# Computational notebook: nanobody variants against a protein transporter

Target, protein transporter (the chain may be one domain of it): MNTEDNQSQIEFTDPIVTQSIFLENTEPSKKEKEHGGNIKFQINAGNSDPTEQGQFIASTVMLTVSNMDDEEGNLVNESNNDPFLIRVTVQADFRWPSNTNADRQKAFLHINAPALLLSYARTHIAVVTEPTRFKAQHIPFIDFTEHNE

Starting nanobody: QVQLVETGGGLVQTGGSLRLSCKASGRLFILLDMGWFRQAPGKERDFVAKIFSAGNVATYADSVKGRFTISRDNASNMVYLLMNNLKPEDTAVYYCAAVKEGNNNSRSPSDYKYWGQGTQVTVSS

Every structure and every effect described here comes from a structure prediction model; no binding has been measured.

## K100→T

K100 sits in CDR3 of the binder, where its long, positively charged side chain only grazes E72 and G73 of the target. The mutation swaps it for a short, neutral, polar threonine.

The variant scores above the starting design and becomes the running best. T100 itself makes only light contact, now with D69, G73 and R87. The clearer change is nearby: the binder's N105 gains hydrogen bonds to N47 of the target, one of them to its backbone. These may account for part of the gain, since the new side chain does little by itself.

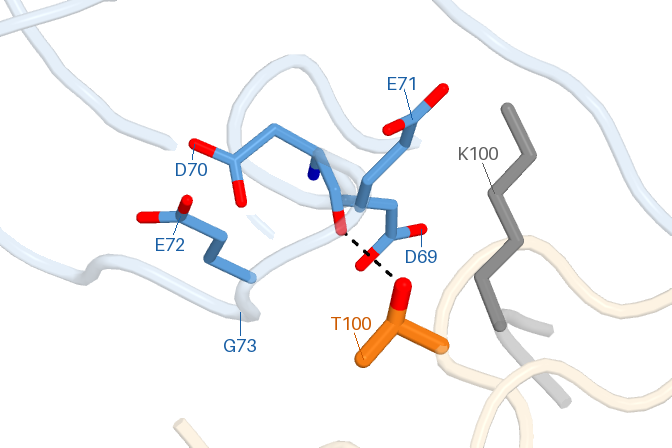
K100→T in close-up, with the old side chain gray, the new one orange and target residues D69 to G73 blue. Throughout, dashed lines are the polar contacts of just the one model drawn; a bond that most other predictions lack is treated as absent in the text.

## F52→Y + T59→L + N104→E + N105→D

Four mutations go onto the running best. In CDR2, F52 lies against G46 and M62 of the target, and T59 hydrogen-bonds to D49. In CDR3, N104 brushes N44, A45 and G46, while N105 rests on G46 and holds its hydrogen bonds to N47.

Predicted affinity is lower than the running best's, so K100→T stands alone for now. Y52 keeps the contacts of F52, and L59 trades D49 for S48. E104 grazes only A45, and D105 has no lasting contact at all. Elsewhere the binder's I30 reaches I21 and L31 reaches M68, which evidently does not compensate. Losing the N105 hydrogen bonds is a plausible cost, but four mutations made together cannot be separated.

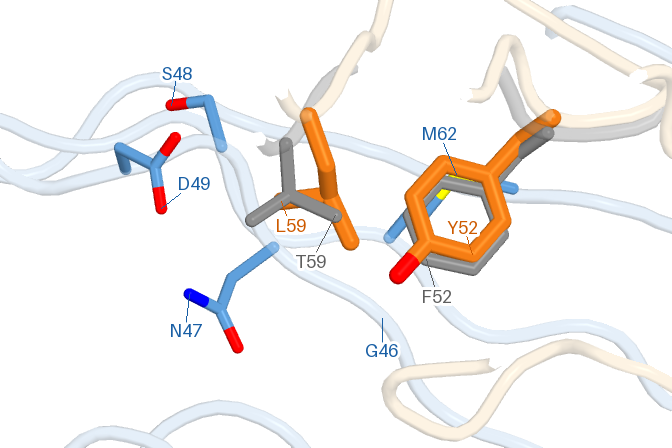
F52→Y and T59→L beside target residues G46, N47, S48, D49 and M62.

## I30→Y + L31→M + E101→D + Y114→W

In CDR1 of the running best, the backbone of I30 hydrogen-bonds to Q19 of the target. L31 touches L75 and R87, and its backbone also bonds to R87. In CDR3, the backbone of E101 bonds to N44, while Y114 has no steady contact with the target.

This variant scores above the running best and replaces it. Y30 keeps the backbone bond to Q19 and adds contact with I21 and M68. M31 spreads over M68, D69, L75 and R87, and W114 now meets L75. A58 gains a backbone-to-backbone hydrogen bond with D49, and N104 settles on G46. There are costs too: D101 places its negative charge near that of D69, and N105 loses its bonds to N47. Greater nonpolar contact probably outweighs these losses, though the gain belongs to the set and not to any one member.

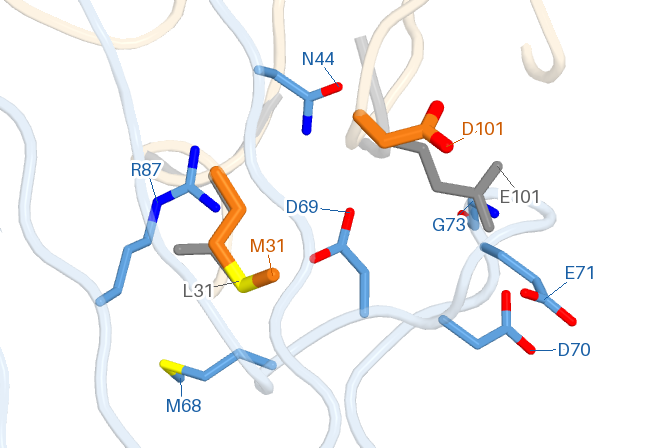
L31→M and E101→D among target residues N44, M68, D69, D70, E71, G73 and R87.

## F52→E + T59→P + D101→G + K113→R

Two of these mutations are in CDR2, where F52 covers G46 and M62 of the target and T59 touches S48. The other two are in CDR3. D101 sits close to the like-charged D69, and K113 rests on G73, hydrogen-bonds to N74 and uses its side chain to bond to the backbone of E72.

The variant falls far below the running best, which is unchanged. The model finds no reliable placement for it, so its new contacts cannot be read. Putting a charged glutamate where an aromatic ring met M62 is a likely source of trouble, but the other three mutations may share the blame.

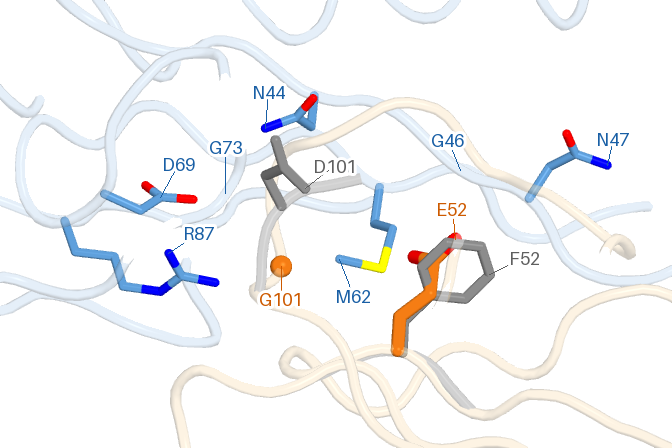
D101→G and F52→E, with the variant laid onto the earlier design's pose, near target residues N44, G46, N47, M62, D69, G73 and R87.

## N56→P

N56 belongs to CDR2 but has no steady contact with the target. Here it alone becomes proline.

Predicted affinity drops below that of the running best, and N56 stays. P56 does not touch the target either, so the contacts do not explain the loss. Proline restricts the backbone, and a reshaped CDR2 loop is one possible cause.

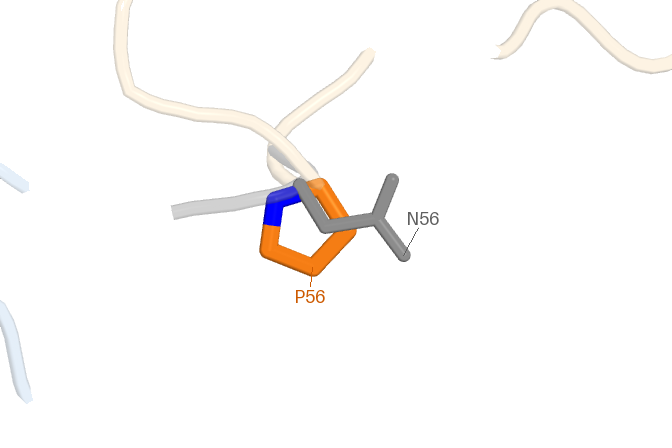
N56→P in CDR2, with no target residue close enough to be drawn.

## M31→Y + A54→Y + T100→Y + G102→T

All four side chains become larger. M31, in CDR1, spans M68, D69, L75 and R87 of the target. A54, in CDR2, fits against Q19 and T89. In CDR3, T100 touches D69 and L75 and its side chain hydrogen-bonds to the backbone of G73, while G102 just reaches N44.

The running best holds its place by a wide margin: this variant scores far below it, and its binding pose is too uncertain to interpret. Added bulk at several close contacts may be more than the interface can absorb, but which position matters most remains open.

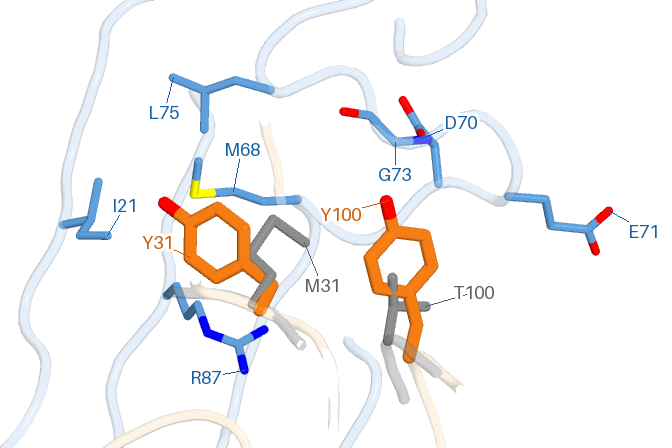
T100→Y and M31→Y near target residues I21, M68, D70, E71, G73, L75 and R87.

## N104→D

This single mutation in CDR3 gives N104, which lies on G46 of the target, a negative charge at nearly the same size.

The variant scores about level with the running best and is not carried forward. D104 shifts to a faint contact with A45. The original contact was small, which may be why its loss costs so little.

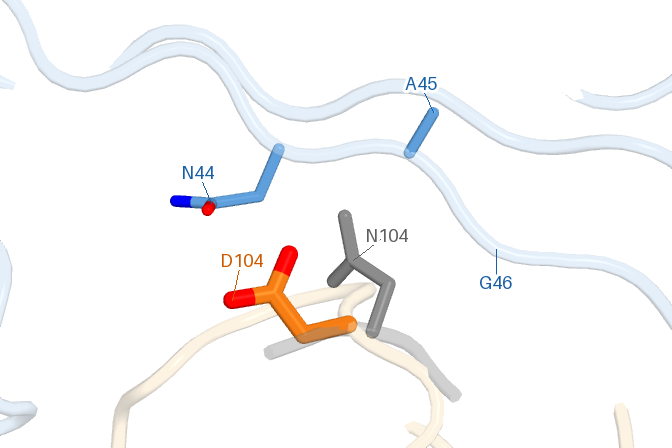
N104→D beside target residues N44, A45 and G46.

## T100→K

The lysine of the starting design returns to position 100, now with the other accepted mutations around it. T100 touches D69 and L75 of the target, and its side chain hydrogen-bonds to the backbone of G73.

Predicted affinity is essentially unchanged, and the running best keeps T100. K100 now forms a salt bridge with D69, and L28 of the binder gains contact with G73, but M31 lets go of L75. The attraction between opposite charges seems to be offset by the contacts given up.

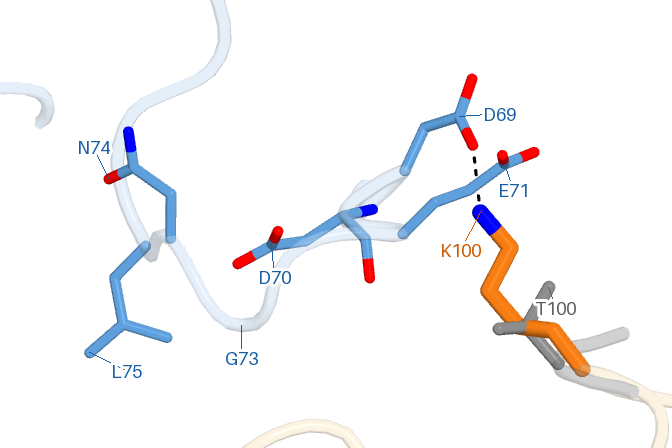
T100→K near target residues D69, D70, E71, G73, N74 and L75.

## M31→E

M31 alone is changed, from a flexible nonpolar side chain to a negatively charged one. In the running best it lies across M68, D69, L75 and R87 of the target.

The variant scores far below the running best, which keeps M31, and no dependable pose emerges. Glutamate cannot replace the nonpolar contact with M68 and L75, and it brings a negative charge towards D69; either could explain the loss.

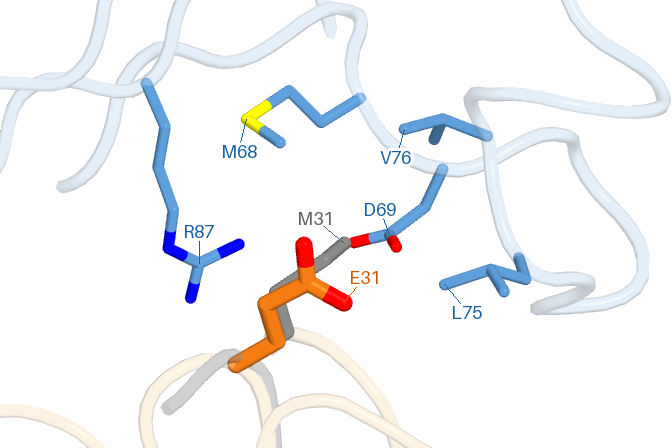
M31→E among target residues M68, D69, L75, V76 and R87.

## Y30→F + A58→Y + T59→A + N104→Q

Y30 of CDR1 touches I21 and M68 of the target, and its backbone bonds to Q19. In CDR2, A58 shares a backbone-to-backbone hydrogen bond with D49, and T59 rests on S48. N104 of CDR3 lies on G46.

Predicted affinity is lower, and none of the four is kept. Several new contacts do look favorable: F30 keeps the old ones and adds R87, Q104 reaches A45, G46 and H110 with a hydrogen bond to H110, and L28 extends to D70 and G73. Against that, Y58 only skims N47, S48 and D49, and A59 barely meets D49. T100 exchanges its bond to the G73 backbone for one to D70 and leaves L75. The lost backbone pairing at D49 may contribute, but the set does not show which mutation is to blame.

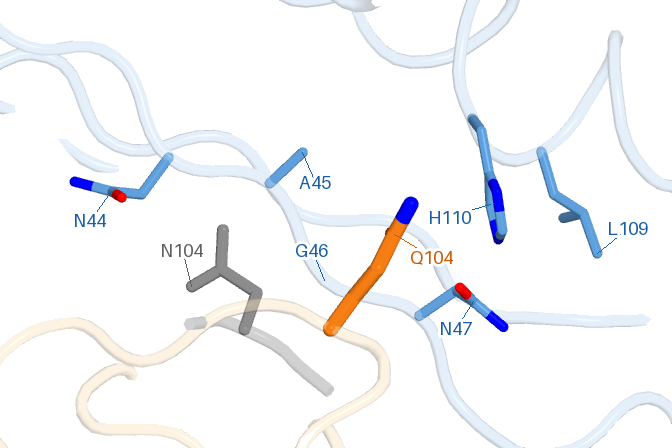
N104→Q near target residues N44, A45, G46, N47, L109 and H110.

## Y30→Q

Position 30 is now tested alone, with polar glutamine replacing the tyrosine that covers I21 and M68 of the target.

The variant scores below the running best, so Y30 remains. Q30 still makes the backbone hydrogen bond to Q19, but its side chain no longer covers I21 or M68. The loss of that aromatic, largely nonpolar contact is the likely reason.

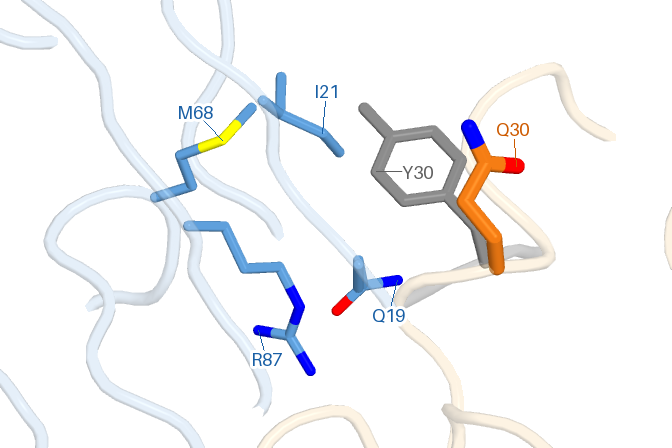
Y30→Q beside target residues Q19, I21, M68 and R87.

## K113→F

K113, near the end of CDR3, rests on G73 of the target, hydrogen-bonds to N74 and reaches the backbone of E72 with its side chain. Phenylalanine is about as bulky but carries no charge.

Predicted affinity is much lower, and K113 stays. The model offers no trustworthy pose. Phenylalanine's side chain cannot form the hydrogen bonds that lysine makes here, which probably matters.

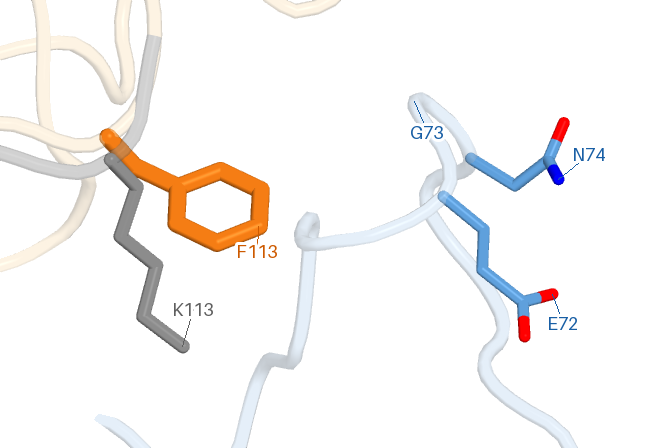
K113→F beside target residues E72, G73 and N74.

## L28→Q + F52→K + G55→Q + G102→S

L28 of CDR1 lies on L75 of the target. In CDR2, F52 covers G46 and M62, and G55 lightly touches T18 and Q91. G102 of CDR3 just meets N44.

The variant lands far below the running best, with no clear placement on the target, and all four mutations are dropped. Two nonpolar side chains that face nonpolar target residues have become polar or charged, a plausible cause that this combination cannot prove.

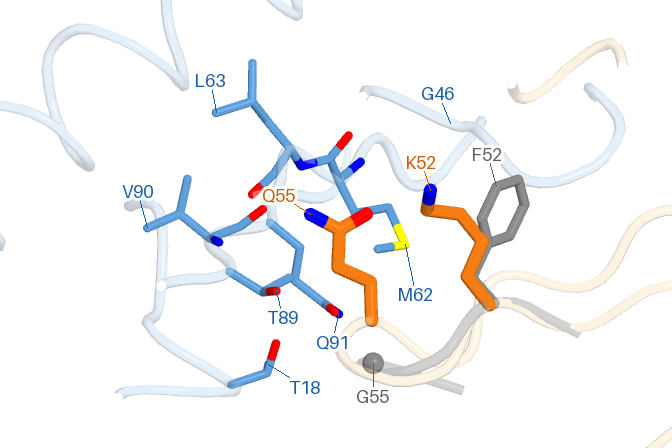
G55→Q and F52→K, with the variant laid onto the earlier design's pose, near target residues T18, G46, M62, L63, T89, V90 and Q91.

## K113→I

Position 113 is changed alone again, this time to a branched, nonpolar isoleucine in place of the lysine that bonds to N74 and the E72 backbone.

It scores below the running best, and K113 is retained. I113 has no steady contact with the target. As with phenylalanine, the side chain cannot make lysine's hydrogen bonds.

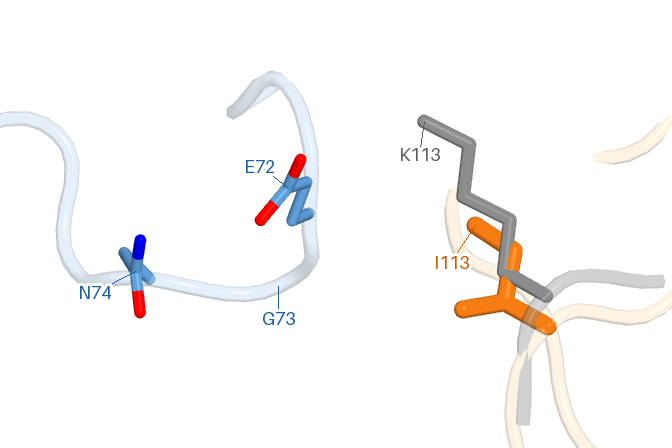
K113→I beside target residues E72, G73 and N74.

## L28→Y

L28, in CDR1, touches L75 of the target through a purely nonpolar side chain. Tyrosine brings an aromatic ring and a hydroxyl group.

This variant scores above the running best and takes its place. Y28 keeps L75, adds N77 and hydrogen-bonds to E78. Next to it, R27 of the binder forms a salt bridge with E78. Tyrosine suits a spot where nonpolar and polar target residues meet, which likely explains the gain.

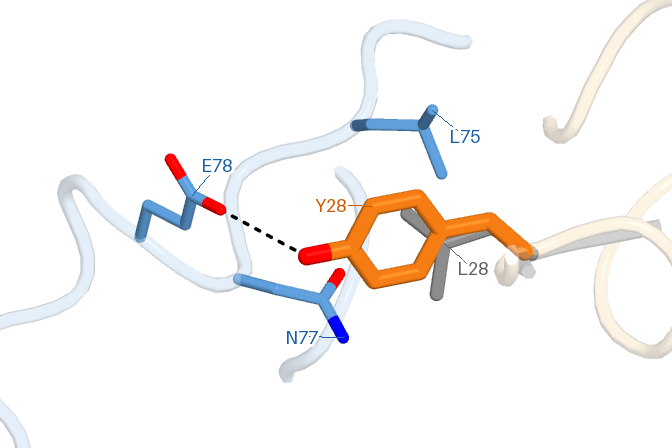
L28→Y beside target residues L75, N77 and E78.

## The final design

The last variant is the best overall, with predicted affinity far higher than the starting design's. It carries K100→T, I30→Y, L31→M, E101→D, Y114→W and L28→Y. The model is moderately confident of its interface.

Final nanobody: QVQLVETGGGLVQTGGSLRLSCKASGRYFYMLDMGWFRQAPGKERDFVAKIFSAGNVATYADSVKGRFTISRDNASNMVYLLMNNLKPEDTAVYYCAAVTDGNNNSRSPSDYKWWGQGTQVTVSS

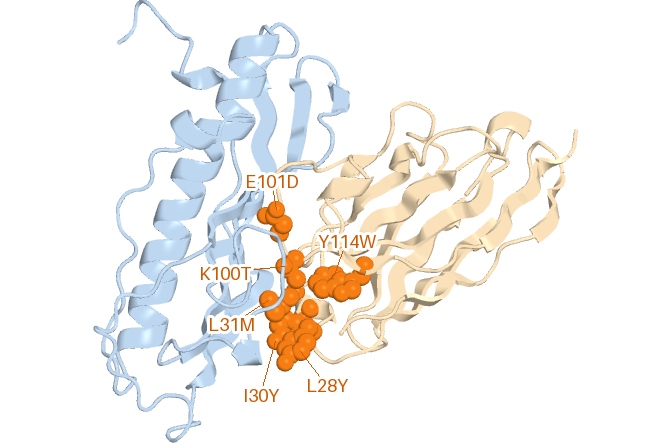
The whole final complex, with the target pale blue, the binder pale orange and the side chains that differ from the start shown as orange spheres.

## What this target wants from a binder

The predictions favor a CDR1 that combines nonpolar reach with a few polar contacts. Position 28 does best as tyrosine, which meets L75, N77 and E78. Position 30 favors an aromatic side chain over I21 and M68: glutamine alone lowers the score, while phenylalanine keeps the contact but was tried only in a losing set. Position 31 favors methionine across M68 and L75, and a negative charge there is strongly disfavored.

In CDR3, position 113 calls for lysine's hydrogen bonds near E72 and N74; both nonpolar replacements lose. Position 100 tolerates threonine or lysine about equally in the later design, and position 104 accepts asparagine or aspartate. W114 adds contact with L75, though it was tested only alongside other mutations.

In CDR2, F52 appears to suit G46 and M62. Charged replacements appear only in sets that fail badly, so the case against them is suggestive, not settled. The same doubt covers added bulk at A54. Proline at position 56 is best avoided, even though that residue touches nothing.